The target was a DUF4829 domain-containing protein from Eubacteriales: MKTMKKLPFFVLALLFLMGCQAKPATDDTDSDVSIVEWEHSDIYTDADIQAAMDTVMTYFETEFQGCTLTQLRYPGDASADLFTEWAQEYEADEAIVLYSSFDTDTSGGDGSLEPNTTYDDFQWILVRDNGGTWEVKTYGYG

The starting design was a 71-residue minibinder: MSERVKIILRNLFKYKVYNMRSAKKVRKIGEENPDLSNEDLVELLIEKFAEYPNGEKFKEAFEAALAEIEQ

Folding the sequences together gives this model.
């Protein structure tokens, strides 16, 4: 019987991830978005949740002209049934729901929003397959 | 046509019934019926959204939109 020796798998980079919480703001287009801290999730890693939030931020910047995103929130694992229902709706492996707040400028977006107004609890549904890239499928209320 | 559809969509936001599906349906119905009077367009929208779970909230939004359009 030929046996391969096992190599030690110490990855030094893992030691630097402990205890890092604060990330300095950069000069990106959404640098002032308030990211609501979330409790540990048994469903998604912090990286998964951040990737979903980054996807919403990019989508918002591109599609919501005249609007400023001000807050993003992961609702917590108590919403797991909602995630399952949306994944089934879109026939996807996984779904995540995020909530947001945003402000409108004097234009009211493309004219279909109230000018100079704050919208709260605006929902975002994202899906992915096989742990891949998040995709925005729908957003809004109801 | 375009202006009245914007006012209708704004009222969907106000009444918390705006989403990608409802907005798309409103835009489509507005585009397909450019010659309807404001009142007839709103009546058609109320009819087309009546079967939705939030049909009464849609009706309120469309009626508010009509009042705003006619100002």
């Amino acid at each position: 019987m030929k046996t391969m020796k096992k190599l030690p798998f110490f990855v030094l980079a893992l030691l630097f991830l402990m205890g890092c919480q604060a990330k300095p703001a950069t000069d990106d287009t959404d640098s002032d978005v308030s990211i609501v801290e979330w409790e540990h999730s048994d469903i998604y890693t912090d990286a998964d949740i951040q990737a979903a939030m980054d996807t919403v931020m990019t989508y918002f910047e591109t599609e919501f002209q005249g609007c400023t995103l001000t807050q993003l929130r992961y609702p917590g694992d108590a919403s797991a049934d909602l995630f399952t229902e949306w994944a089934q709706e879109y026939e996807a492996d996984e779904a995540i729901v995020l909530y947001s707040s945003f402000d409108t400028d004097t234009s009211g977006g493309d004219g279909s929003l109230e000018p100079n107004t704050t919208y709260d609890d605006f929902q975002w549904i994202l899906v992915r397959d096989n742990g891949g890239t998040w995709e925005v499928k729908t957003y809004g209320y109801g | 046509m375009s202006e009245r559809v914007k006012i209708i969509l704004r009222n969907l936001f106000k009444y918390k019934v705006y989403n990608m599906r409802s907005a798309k349906k409103v835009r489509k119905i507005g585009e397909e019926n450019p010659d309807l009077s404001n009142e007839d367009l709103v009546e058609l929208l109320i009819e087309k959204f009546a079967e939705y779970p939030n049909g009464e909230k849609f009706k309120e939004a469309f009626e508010a939109a009509l009042a705003e359009i006619e100002q």

The site was formed largely by a target loop around Gly111 to Glu114, the aromatic residues Tyr119 and Phe122, and the chain's end, from Thr138 to Gly142. The binder laid its first helix against the loop and the aromatics, while its following loop and the start of its second helix made backbone hydrogen bonds to the target's tail. Nothing here was measured in a lab: every structure and every effect was computed.

## Candidate 1: position 10

Per the model, p.Arg10His probably lowered affinity for the target. Arg10, in the binder's first helix, had hydrogen-bonded to the backbone of target Gly111 and Ser112, lain along Ser112 to Glu114, and formed a salt bridge with Glu114. With histidine, the binder could not be placed reliably. A shorter, mostly neutral ring presumably lacked the reach and charge for that job.

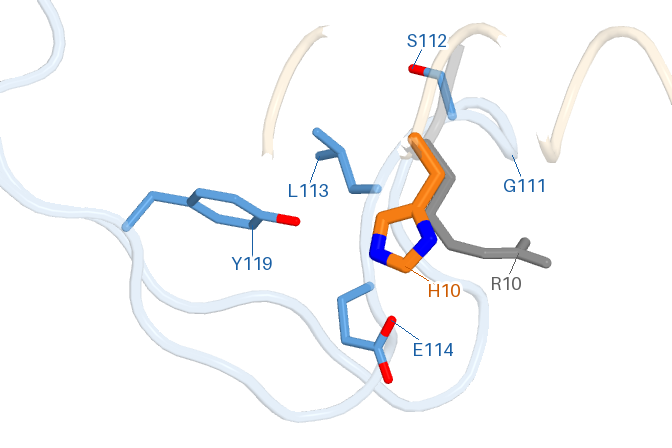
The p.Arg10His mutation beside target Gly111 to Glu114 and Tyr119, with the old side chain gray, the new one orange and target residues blue. The close-ups each come from a single predicted structure, whose polar contacts are dashed; some don't hold up in repeat predictions, and the text doesn't count them.

## Candidate 2: positions 10 and 19

The variant with p.Arg10Asn and p.Asn19Leu was built from the running best, still the starting design. It was predicted to be a far weaker binder, and its placement was uncertain. Asparagine was likely too short to replace Arg10 along the target loop. Leucine, in the binder's own loop, lacked the amide with which Asn19 had hydrogen-bonded to the backbone of target Tyr141. Either loss could have been responsible.

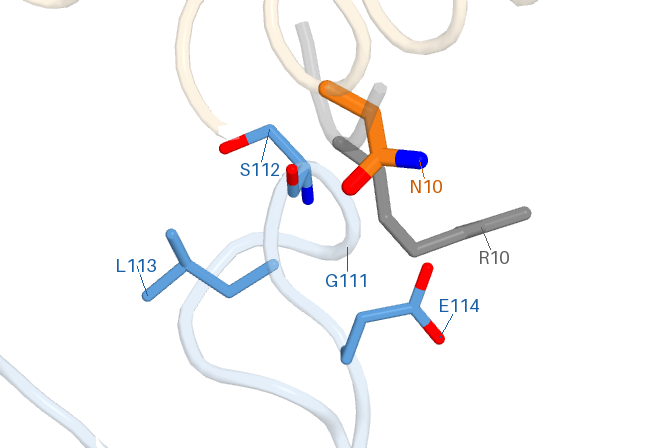
The p.Arg10Asn mutation beside target Gly111, Ser112, Leu113 and Glu114.

## Candidate 3: position 16

For predicted binding, p.Lys16Leu was highly detrimental. The binder's loop residue Lys16 had rested against target Tyr141, and the variant yielded no trustworthy complex. Lysine can lay its long chain across an aromatic ring while keeping its charge in water, something a shorter, branched leucine probably could not imitate.

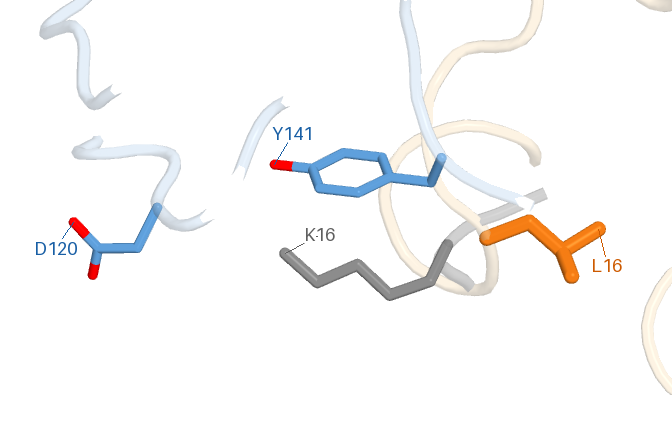
The p.Lys16Leu variant laid onto the earlier design's pose, near target Asp120 and Tyr141.

## Candidate 4: positions 21 and 27

Together, p.Arg21Glu and p.Arg27Lys probably boosted affinity, according to the model. Both lay in the binder's second helix. Position 21 traded a salt bridge with target Glu89 for a hydrogen bond to Thr138. At position 27, where arginine had found no steady partner, lysine paired with target Asp110. Either new link might have explained the gain, and both mutations went forward in the new running best.

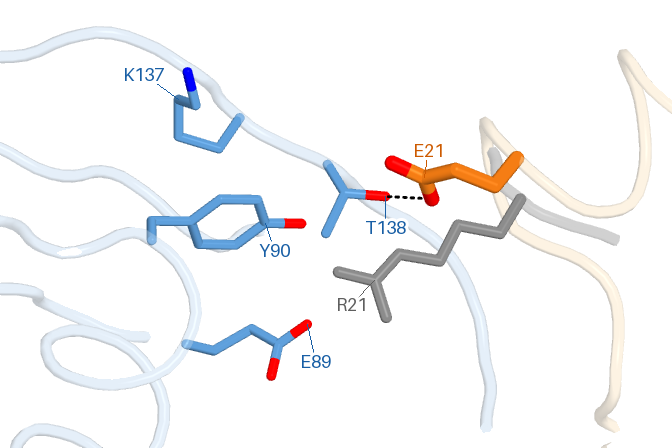
The p.Arg21Glu mutation among target Glu89, Tyr90, Lys137 and Thr138.

## Candidate 5: position 1

The p.Met1Tyr variant, built from that new running best, was modelled as the weaker binder. The binder's first residue had only grazed target Asp110 and Ser112, whereas tyrosine hydrogen-bonded to Asp110. Elsewhere, binder Lys6 bonded to the Asp110 backbone, Met20 met target Lys137 and Glu21 bonded to target Tyr90, but Arg10 lost its salt bridge with Glu114. That loss may have outweighed the additions, and the mutation was dropped.

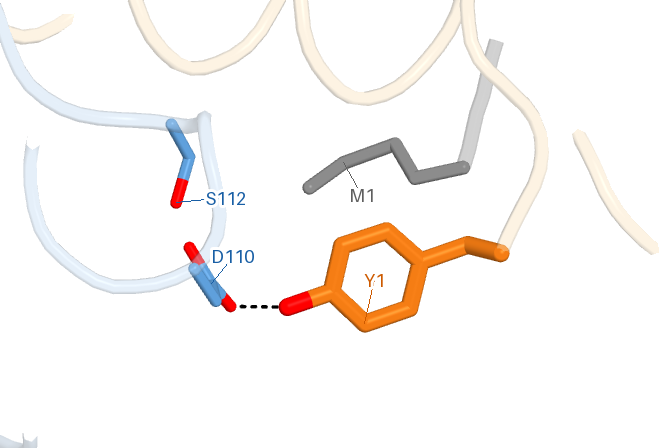
The p.Met1Tyr mutation near target Asp110 and Ser112.

## Candidate 6: position 21

In the prediction, p.Glu21Gln was detrimental to binding. Glutamine kept the hydrogen bond to target Thr138 and added one to the backbone of Lys137, while binder Arg10 again let go of target Glu114. That broken pair, or the loss of a negative charge near target Lys137, might have been the cost. Glutamate stayed.

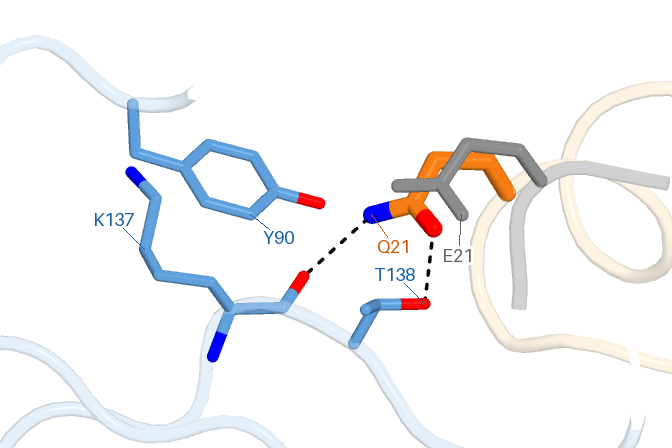
The p.Glu21Gln mutation beside target Tyr90, Lys137 and Thr138.

## Candidate 7: position 6

The model suggested that p.Lys6Met lowered affinity. In the binder's first helix, both residues leaned on target Gly111, so the contacts did not explain the difference. Methionine offered similar length without a polar tip, which perhaps mattered so close to target Asp110.

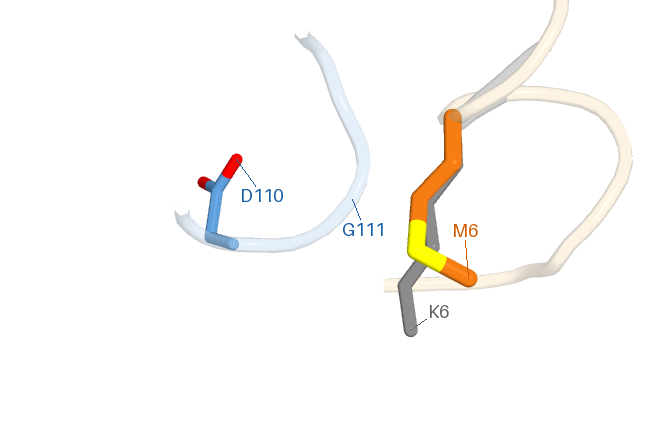
The p.Lys6Met mutation near target Asp110 and Gly111, with the old binder laid onto the new pose.

## Candidate 8: positions 13 and 18

The variant combining p.Phe13Glu and p.Tyr18Ala came from the running best and was expected to bind far more weakly. Phe13, in the first helix, had sat against target Leu113, Tyr119, Phe122 and Tyr141, and the binder's loop residue Tyr18 had shared a backbone hydrogen bond with Tyr141. No dependable binding position emerged. A charge in that hydrophobic patch could have been costly, as could removing the ring at 18, but the two effects could not be separated.

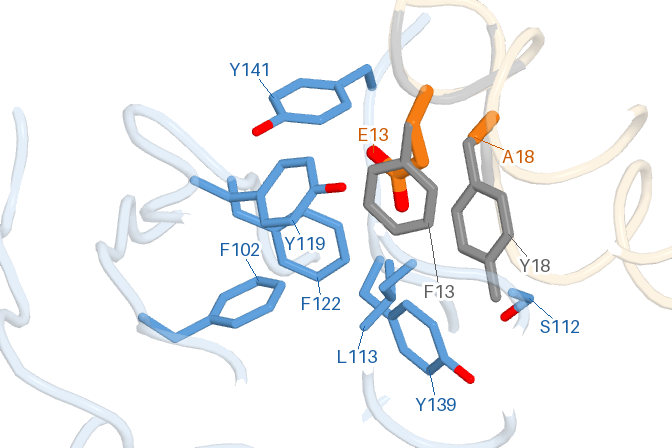
The p.Phe13Glu and p.Tyr18Ala variant laid onto the earlier design's pose, near target Leu113, Tyr119, Phe122 and Tyr141.

## Candidate 9: position 6

For computed binding, p.Lys6Gln was about neutral, and lysine was retained. Glutamine touched target Gly111 just as lysine had. Set beside the methionine result, this suggested that the position preferred a polar tip but did not require a positive charge.

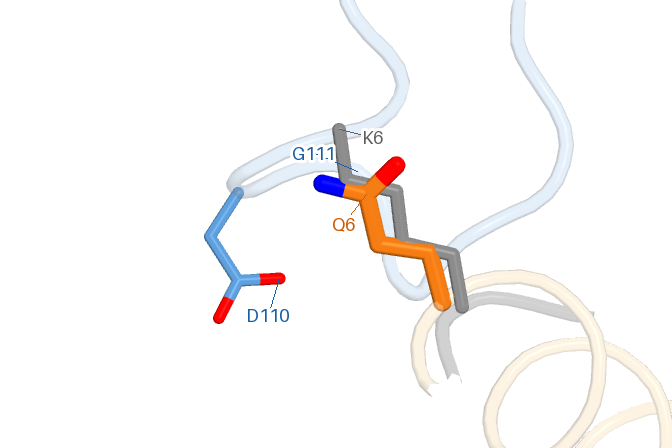
The p.Lys6Gln mutation near target Asp110 and Gly111.

## Candidate 10: position 6

According to the model, p.Lys6Tyr probably lowered affinity sharply. Where lysine had simply touched target Gly111, tyrosine spread over Asp110 to Ser112 and hydrogen-bonded to the Asp110 backbone. The wider contact gave no obvious reason for the decline. Possibly a bulky, rigid ring suited this loop less well than a slender polar chain.

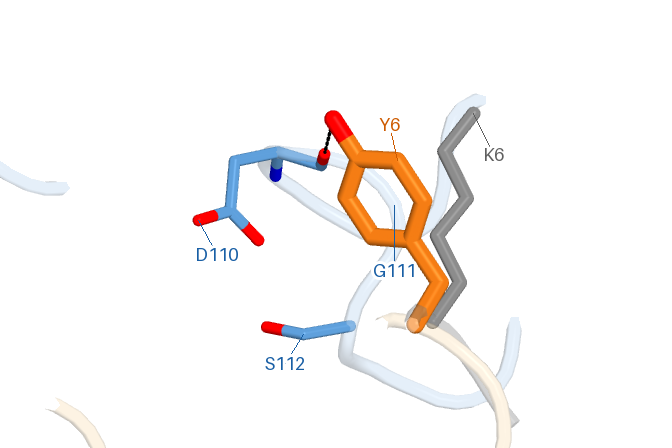
The p.Lys6Tyr mutation against target Asp110, Gly111 and Ser112.

## Candidate 11: position 14

The p.Lys14Arg variant was made from the running best and was predicted to be the stronger binder. Lys14, one helical turn beyond Arg10, had made no lasting target contact. Arginine there took over the salt bridge with target Glu114 from Arg10. Its broad guanidinium group may have met the carboxylate at a better angle, and this design became the running best.

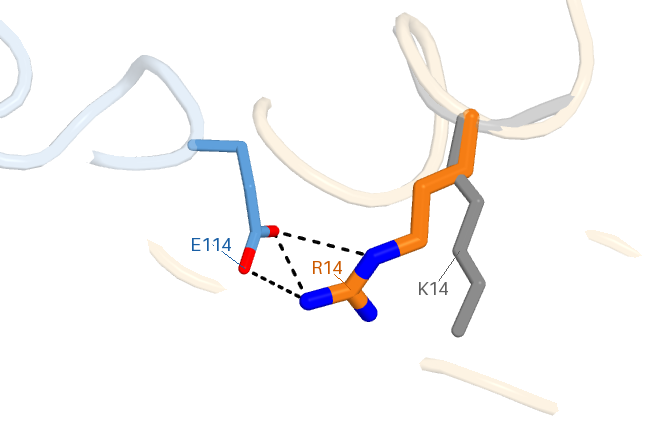
The p.Lys14Arg mutation beside target Glu114, with the old binder laid onto the new pose.

## Candidate 12: position 18

For modelled binding, p.Tyr18Phe was detrimental. The backbone hydrogen bond to target Tyr141 survived, but the neighbouring binder residue Asn19 lost its own bond to that backbone. The tyrosine hydroxyl may therefore have helped position the binder's loop, although it had shown no direct bond to the target.

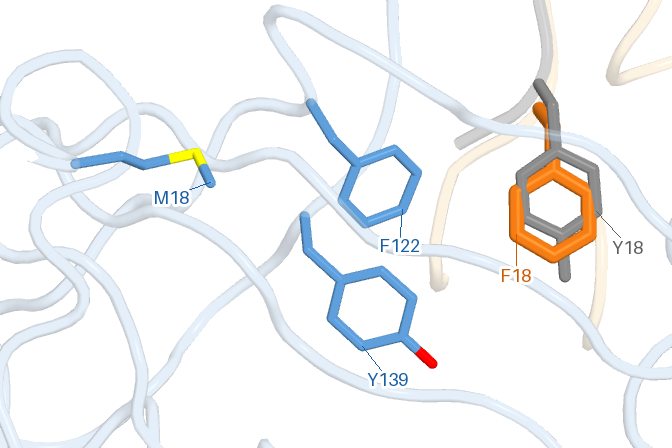
The p.Tyr18Phe mutation near target Met18, Phe122 and Tyr139.

## Candidate 13: position 59

Per the model, p.Lys59Arg probably left affinity about unchanged. Neither residue, in the binder's fourth helix, engaged the target steadily. A swap that preserved charge away from the interface had little to act on, and it was not kept.

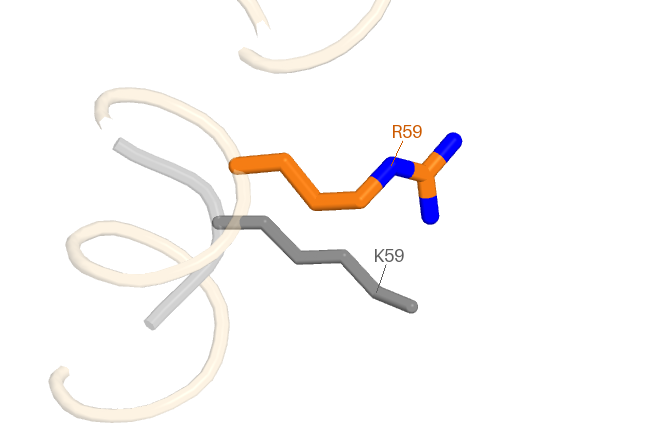
The p.Lys59Arg mutation, with no target residue close enough to be drawn.

## Candidate 14: position 16

The p.Lys16Glu variant, derived from the running best, was computed to be the weaker binder. Glutamate still lay against target Tyr141, so the contacts alone did not account for it. The reversed charge may have been unwelcome near target Asp120. Together with the leucine result, this pointed to a preference for a long, positively charged side chain.

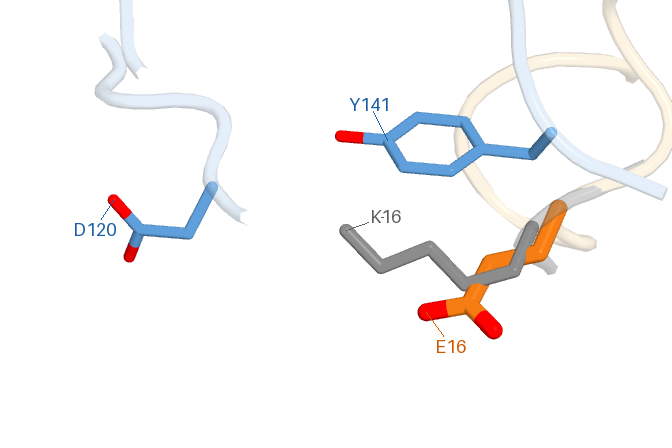
The p.Lys16Glu mutation near target Asp120 and Tyr141.

## Candidate 15: positions 14 and 21

The pairing of p.Arg14Lys and p.Glu21Pro was highly detrimental to predicted binding. Returning to lysine at 14 gave up the salt bridge with target Glu114, undoing an earlier gain. Proline at 21 merely brushed target Thr138, where glutamate had hydrogen-bonded, and might also have constrained the start of the second helix. Both mutations plausibly contributed, and neither was kept.

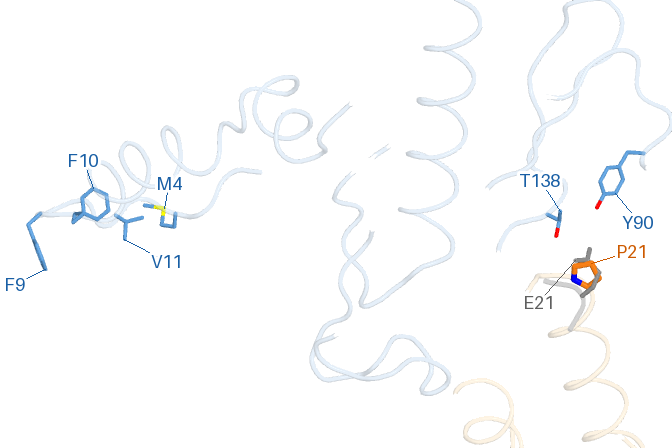
The p.Glu21Pro mutation near target Tyr90 and Thr138, with target Met4 and Phe9 to Val11 also drawn.

## Candidate 16: position 13

By the model's account, p.Phe13Ala probably boosted affinity greatly. Of the hydrophobic patch that phenylalanine had covered, alanine touched only target Tyr119. However, binder Arg10 gained a hydrogen bond to the backbone of target Leu113 and a contact with Pro115, while binder Tyr18 settled against target Ser112. The large ring had apparently kept its neighbours from fitting closely, and a small nonpolar residue made room without introducing a charge as glutamate had. The mutation was kept.

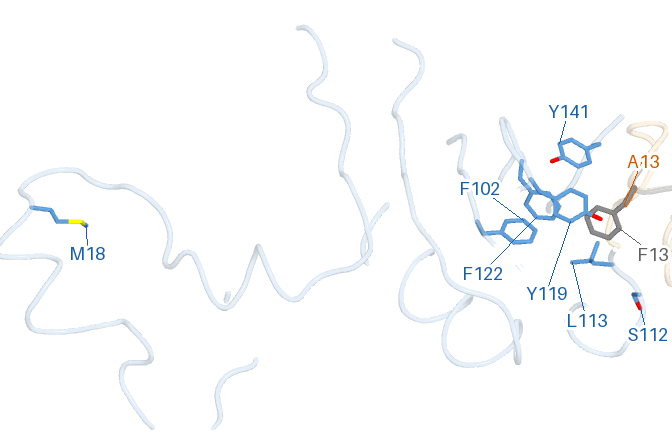
The p.Phe13Ala mutation among target Ser112, Leu113, Tyr119, Phe122 and Tyr141.

## The final design

That candidate was the best overall. It carried p.Phe13Ala, p.Lys14Arg, p.Arg21Glu and p.Arg27Lys, had a confidently modelled interface, and was predicted to bind far better than the starting design.

Its sequence was: MSERVKIILRNLARYKVYNMESAKKVKKIGEENPDLSNEDLVELLIEKFAEYPNGEKFKEAFEAALAEIEQ

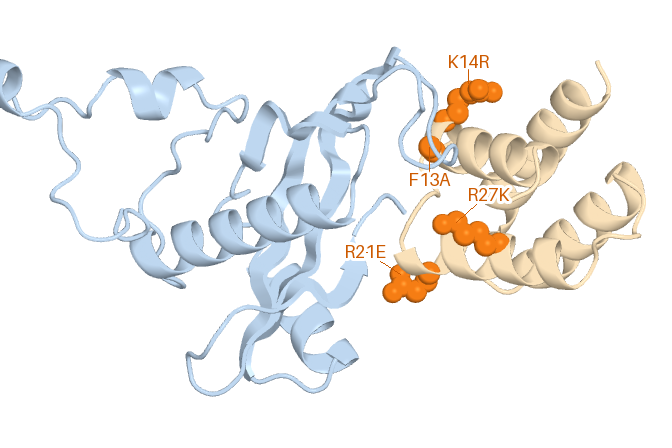
The whole final complex, with the target pale blue, the binder pale orange and the side chains that differ from the start as orange spheres.

## What the target wanted

Along the target's Gly111 to Pro115 loop, the predictions favored arginine at binder position 10 to grip the backbone, arginine at 14 to pair with Glu114, and a slender polar residue, lysine or glutamine, at 6. At 13, facing target Tyr119, they strongly favored alanine over phenylalanine.

At the target's tail, they favored lysine at binder position 16 against Tyr141 and tyrosine at 18, with Asn19 and Met20 hydrogen-bonding to the target backbone, though neither of those two was varied alone. Glutamate at 21 for target Thr138 and lysine at 27 for target Asp110 were favored as a pair.

The predictions argued against shortening Arg10, against tyrosine at 1 or 6 and methionine at 6, against removing the positive charge at 16 or the hydroxyl at 18, and against glutamine at 21. Glutamate at 13 and proline at 21 were suspect, but appeared only alongside other mutations. Extra contacts at the mutated position were a poor guide to predicted affinity, and the largest computed gain came from making a side chain smaller.